An exposed strand poses an awkward chemical problem: its backbone is already content hydrogen-bonding to water, so a binder has to offer something better while fitting the greasy and charged side chains nearby. The site here, on a YutD family protein from Amphibacillus, combines such a strand with a helix and loops.

Target sequence: MMLEVEVEGQTYQVVENFKDGFQEKAFVERFSDILTKYDFIVGDWGYEQLRLKGFFDDQNTKASFDTKASTIDDYLYEYCNFGCAYFIVKRMG

Starting nanobody: QVQLQESGGGLVQAGGSLRLSCAVSGIAVDEAQMYWYRQAPGKQRELVAIITTAGTTDYADSAKGRFTISRDNTKNTVYLQMDNLKPEDTAVYYCNALRILKEYWGQGTQVTVSS

Co-folded model of the target and the binder:
């Protein structure tokens, strides 16, 4: 039932896909290997170009105030106005 | 704040039908991924059906062709229509929502199918 994608040798599971925001070609084109350190990646279409932002699980010791997964809703509220399309992927390995 | 309340369960003879409802408050049903799960005594909880925010549906093999998930955005309610019920469908049925990595569960409604 869940879509998986592999990029830069890392597998991600699409765990949420609001308004069909996940588009594999766009995700791969915007991906940077610096994103592999995060537990989750949020993609949003708040502007014309897909934006990717990494987040850590709240219990991850690398998490700071603005990279905790529990702040994803604040991020989307600020940057994904009027319910823009977005998605959330989880690192699987 | 976010609450899910299932209803519509009961006792029904094999071959019969039931419609379950999940009334939702605190979030809009079209802004969350909505699921029906069931758990029979002594068994693990299993997924029955999903409706995505875009309205796409999918079903477990045991439910295909007999069950239909749907939603009514004006009533903020998700439904599970269950037709041609079998004794093996006997379980507690749960409504579940996923939004921005947060899961919400109802308390469940009992469905009992007699032979």

Every structure and binding outcome below is computed, not measured. Numbering is sequential along each chain, with no antibody scheme. Replacements are always in the binder, and each mutant is compared with the parent sequence, the best design so far.

The first mutant is D30G/L101V. D30 grazes target F18, while L101, in CDR3, rests on target F40 and I88 and hydrogen-bonds through its backbone to E16. With this pair, the binder likely ranks far below the parent sequence. No reliable complex emerges; perhaps valine reaches too little, or glycine loosens CDR1.

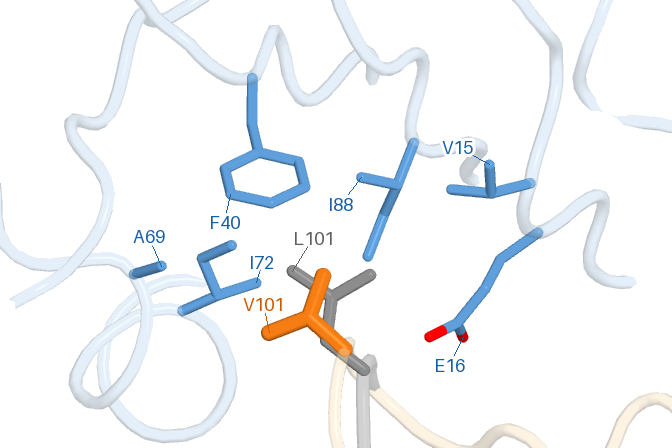
L101V near target E16, F40 and I88, with the old side chain gray, the new one orange and target residues blue. Each close-up shows one of several predicted models, with close polar atoms joined by dashes; the description keeps to bonds found in a majority of the models.

D30W/R99A replaces two peripheral residues, which brush target F18 and E16 respectively. Predicted binding goes down sharply. The binder finds no settled position, which the loss of such faint contacts hardly explains.

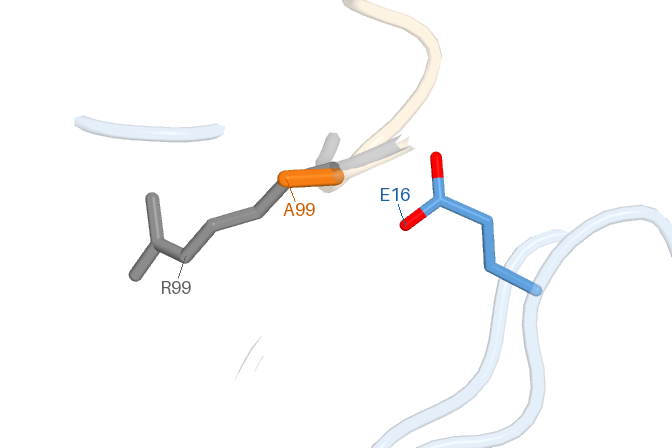
R99A beside target E16, overlaid on the parent's pose.

In D58Y/L98T, CDR2's D58 only just reaches target M1, and L98 lies against target E16. Under this mutant, interaction is predicted to be favoured, and it becomes the parent sequence. Y58 packs against target M1 and M2, while T98 keeps the E16 contact. Binder Q33 and I50 also gain M2, though T53 loses its hydrogen bond to the target N17 backbone. An aromatic ring plausibly suits methionines better than a carboxylate does, but T98 may contribute too.

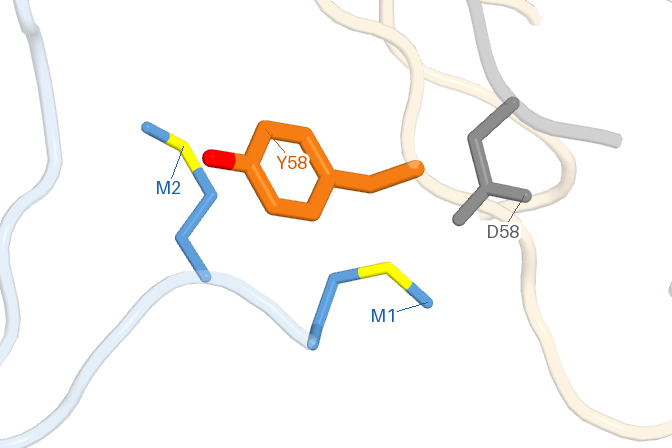
D58Y beside target M1 and M2.

Consider A54G/T57A, where A54 skims target D20 and T57 has no lasting contact. Predicted affinity is lowered relative to the parent sequence. Neither new residue holds the target, and the target N17 backbone loses its bond to binder Q33 while regaining one to T53. A more flexible CDR2 may shift the fit.

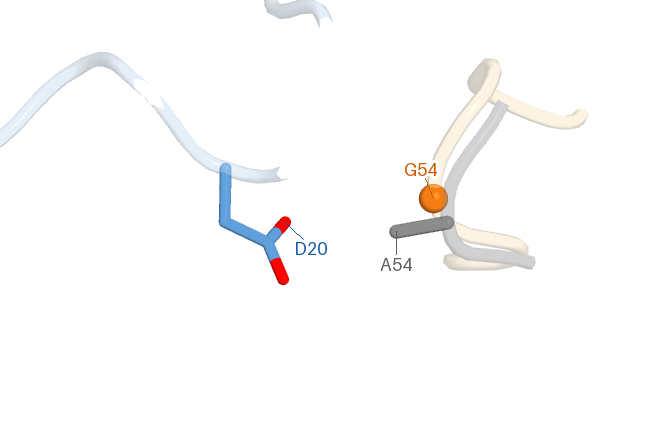
A54G beside target D20.

Y35T/T53G removes a tyrosine that grazes target V15 and a threonine that touches target F18 and bonds to the K19 backbone. With these replacements, the binder likely ranks well below its parent. Its placement becomes uncertain, possibly because glycine supplies neither threonine's methyl nor its hydroxyl, although the missing ring could matter too.

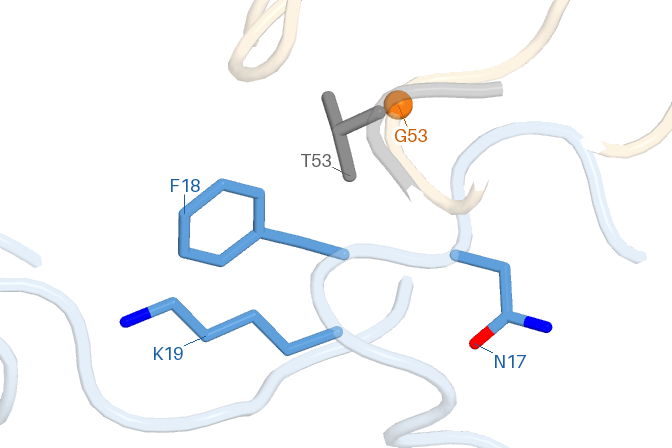
T53G near target N17, F18 and K19.

In A54P/Y58H, A54 borders target D20 and Y58 covers target M1 and M2. Modelled binding drops steeply, with no dependable pose. Proline may distort CDR2, and histidine offers the methionines a smaller, more polar face.

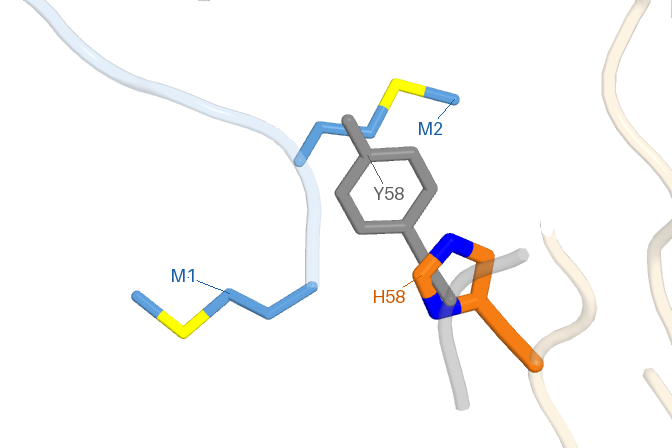
Y58H beside target M1 and M2.

R99Y/L101H alters CDR3, where R99 lightly touches target E16, F82 and Y86, and L101 sits on target F40 and I88. Under this mutant, interaction is expected to be strongly disfavoured. No convincing complex forms, and either replacement could be responsible.

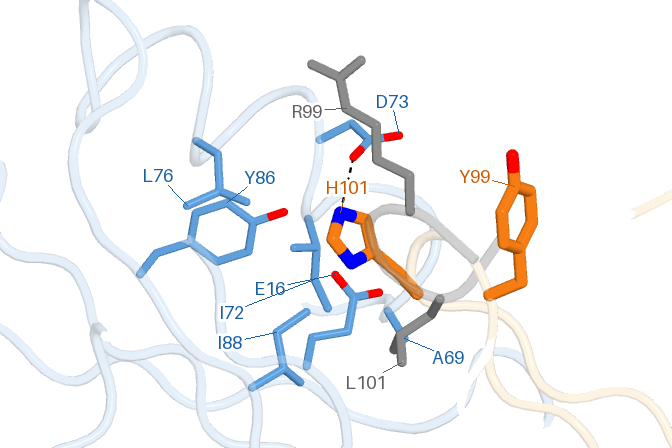
R99Y/L101H near target E16, I72, Y86 and I88.

Take E31M/Q33E, in CDR1. E31 brushes target F18; Q33 touches target M2 and hydrogen-bonds to the backbone of V15 and N17. Computed affinity is greatly lowered, and the pose is unresolved. Glutamate lacks glutamine's hydrogen-bond donor and would bring negative charge near target E16, a plausible cause, though not an isolated one.

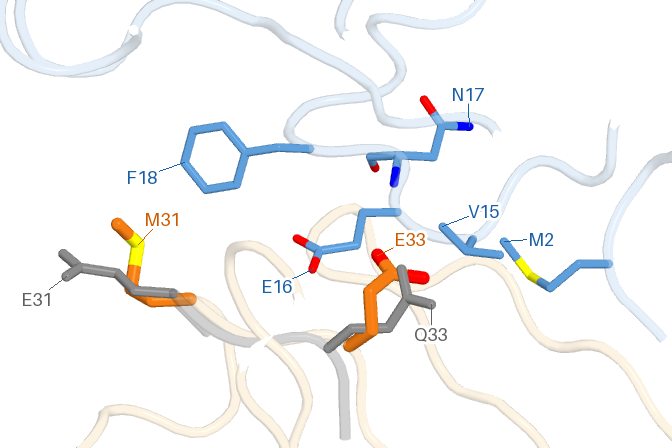
E31M/Q33E near target M2 and V15 through F18.

Q33G/Y58N changes that same glutamine along with the tyrosine on the target's methionines. With both replaced, the binder likely ranks far beneath the parent sequence. It has no trustworthy placement, presumably because side-chain hydrogen bonds and aromatic packing vanish together.

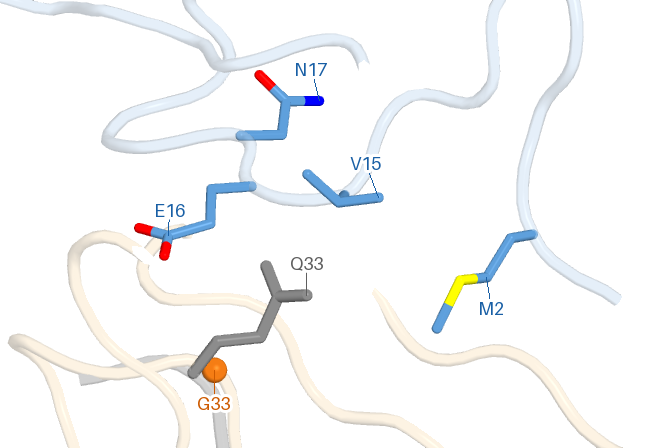
Q33G near target M2, V15, E16 and N17.

In I100S/L101H, I100 lies against target I72, D73, L76 and F82, and L101 against F40 and I88; both backbones bond to target E16. Predicted binding goes up substantially, making this the parent sequence. Both E16 bonds survive. S100 touches target D73 and adds a backbone bond to Y86, while H101 meets target F40, A69 and I72. Binder R99 and K102 now pack against target F18 and D73 respectively. The smaller serine may let CDR3 reseat, with histidine leaning toward the helix. Histidine also appeared in R99Y/L101H, so its company evidently matters.

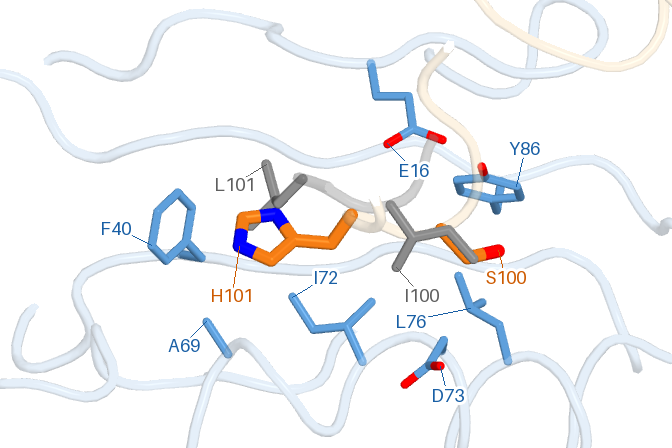
I100S/L101H among target E16, F40, A69, I72, D73 and Y86.

E31S/Y59G involves only glancing contacts, E31 with target F18 and K19, and Y59 with target M1. Under this mutant, interaction is predicted to be heavily disfavoured, leaving no clear pose. The contacts do not explain this; Y59 might support the nanobody's own fold.

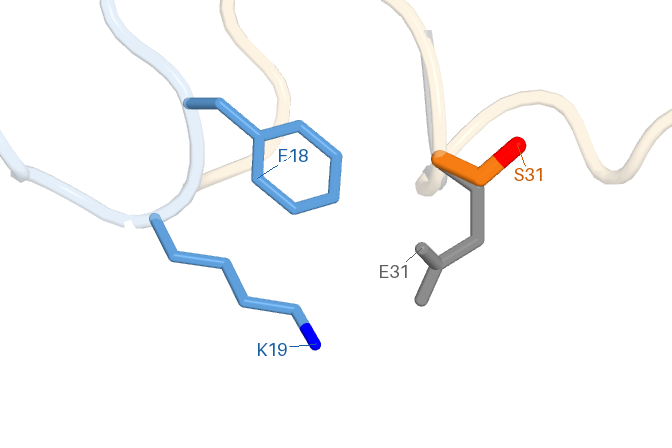
E31S near target F18 and K19, overlaid on the parent's pose.

Consider Y58F/H101L, where Y58 contacts the target's methionines and H101 contacts target F40, A69 and I72. Expected affinity is lowered. F58 retains both methionines, and L101 keeps target E16, F40 and I72 while trading A69 for I88. Histidine may fit the helix better, or tyrosine's hydroxyl may help; this pair cannot distinguish the two.

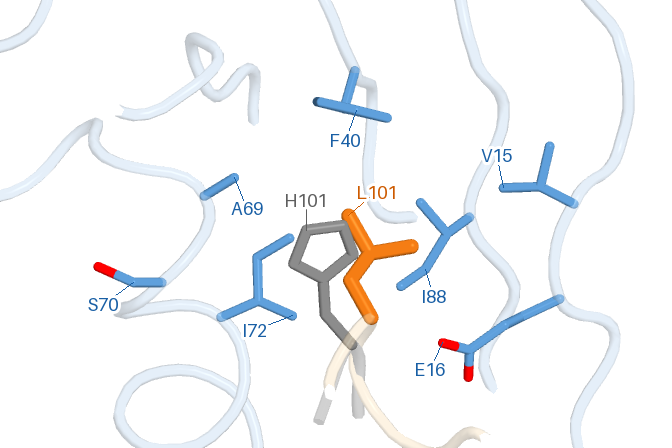
H101L among target F40, A69, I72 and I88.

In R99K/S100P, R99 rests on target F18, while S100 touches target D73 and makes backbone bonds to E16 and Y86. With these changes, the binder likely ranks far below its parent. No credible complex appears. Proline has no backbone NH and restricts loop shape, which could disrupt that bonding.

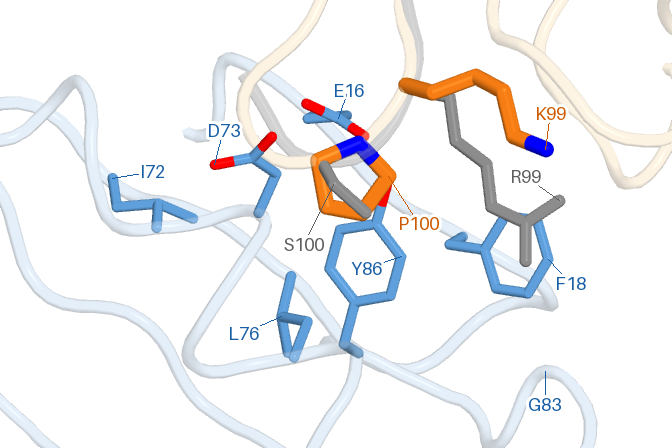
R99K/S100P near target E16, F18, D73 and Y86, overlaid on the parent's pose.

Y35S/R99Y replaces Y35, which now hydrogen-bonds to the target V15 backbone, and the arginine on target F18. Computed binding falls a long way, and the pose is uncertain. Serine is probably too short to make tyrosine's bond. Both mutants carrying R99Y fare poorly, though neither tests it alone.

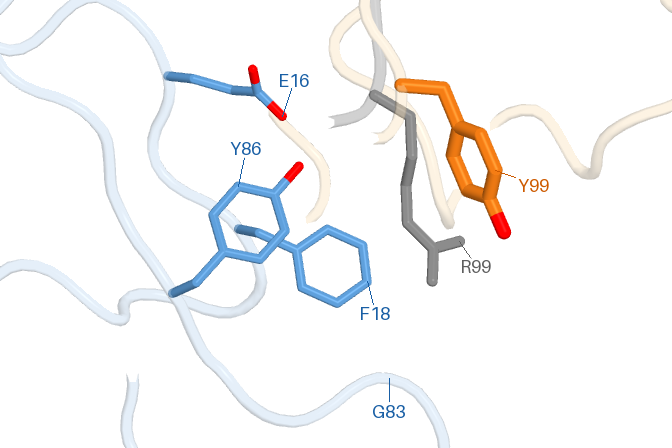
R99Y near target E16, F18 and Y86, overlaid on the parent's pose.

In E31F/T53W, both old residues meet target F18 and K19, E31 faintly and T53 through packing and a hydrogen bond. Under this mutant, modelled interaction is strongly disfavoured. No firm placement is found, perhaps because two bulky rings crowd this stretch of the target.

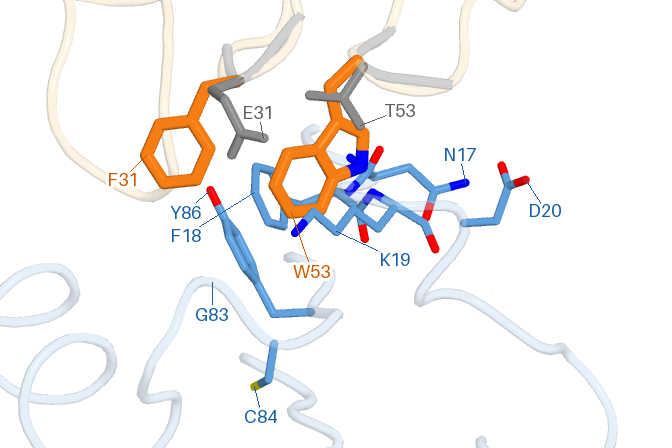
E31F/T53W near target F18, K19 and D20, overlaid on the parent's pose.

Now take A54L/S100I, with A54 grazing target D20 and S100 engaging target E16, D73 and Y86. Predicted affinity is sharply lowered, with no reliable pose. Isoleucine was accommodated earlier beside L101, so it may conflict with H101, or leucine may be too large at position 54.

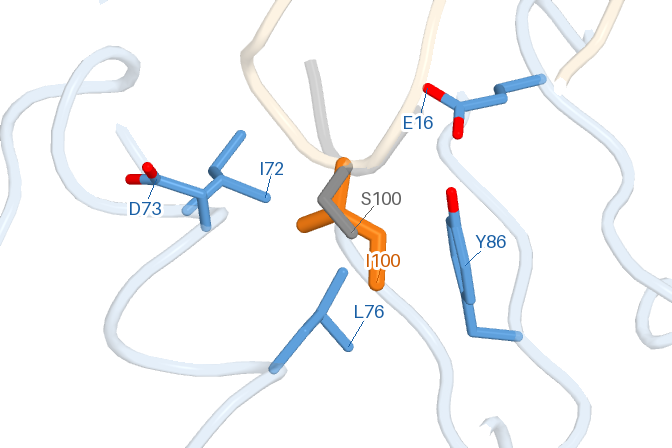
S100I near target E16, D73 and Y86, overlaid on the parent's pose.

Q33L/S100T changes the same serine, plus the glutamine that touches target M2 and E16 and bonds to V15 and N17. With this pair, the binder likely ranks well beneath the parent sequence. The complex is poorly defined. Leucine cannot make the amide's hydrogen bonds, and threonine's extra methyl may crowd CDR3.

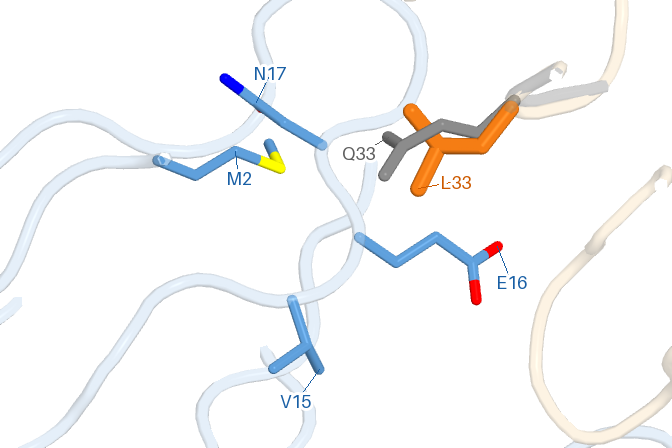
Q33L near target M2, V15, E16 and N17, overlaid on the parent's pose.

Q33Y/H101W enlarges the glutamine on the target's strand and the histidine against target F40, A69 and I72. Expected binding goes down steeply. The binder has no convincing position, and either larger ring might exceed the available space.

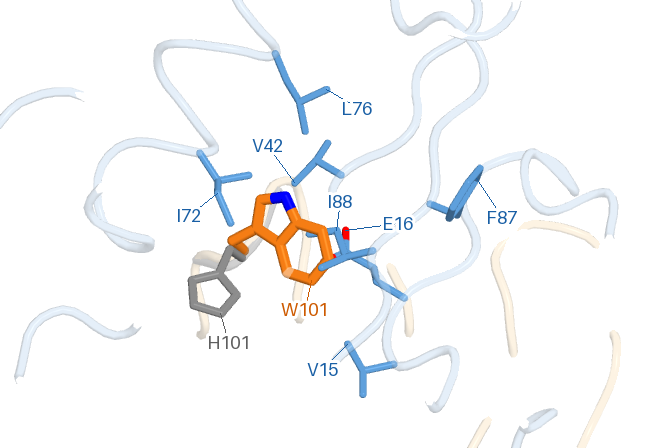
H101W near target E16, I72, L76 and I88, overlaid on the parent's pose.

The best design overall carries D58Y/L98T/I100S/L101H. It is predicted to bind far better than the starting nanobody, with a confidently modelled interface.

Final sequence: QVQLQESGGGLVQAGGSLRLSCAVSGIAVDEAQMYWYRQAPGKQRELVAIITTAGTTYYADSAKGRFTISRDNTKNTVYLQMDNLKPEDTAVYYCNATRSHKEYWGQGTQVTVSS

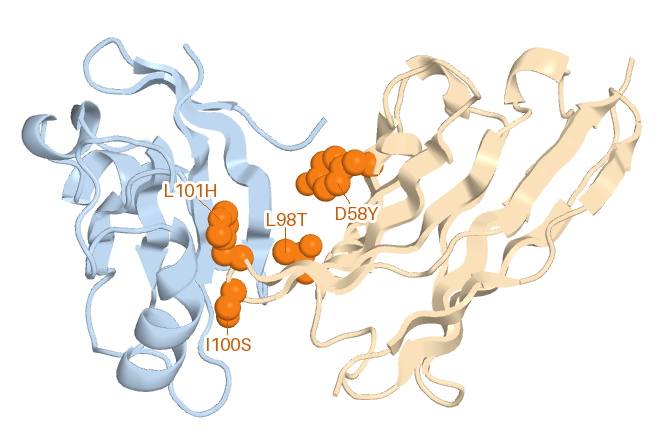
The final complex, with the target pale blue, the binder pale orange and the changed side chains as orange spheres.

The predictions favour a binder that hydrogen-bonds along the target's V15 to K19 stretch, using an amide at binder position 33, a tyrosine at 35, a small hydroxyl-bearing residue at 53 and the backbone of 100 and 101. Around those bonds, they favour an aromatic at 58, joining binder L47 and I50 on the target's methionines, and arginine at 99 against target F18. At the helix, the preferred combination is a small serine at 100 and histidine at 101, with binder K102 against target D73.

Because replacements come in pairs, these individual preferences remain inferences. The predictions argue against losing the Q33 amide, putting glycine or proline into the binding loops, and adding bulk at 33, 53 or 54. They also caution against assuming that a greasier side chain will help, or that a residue with little target contact is free to change.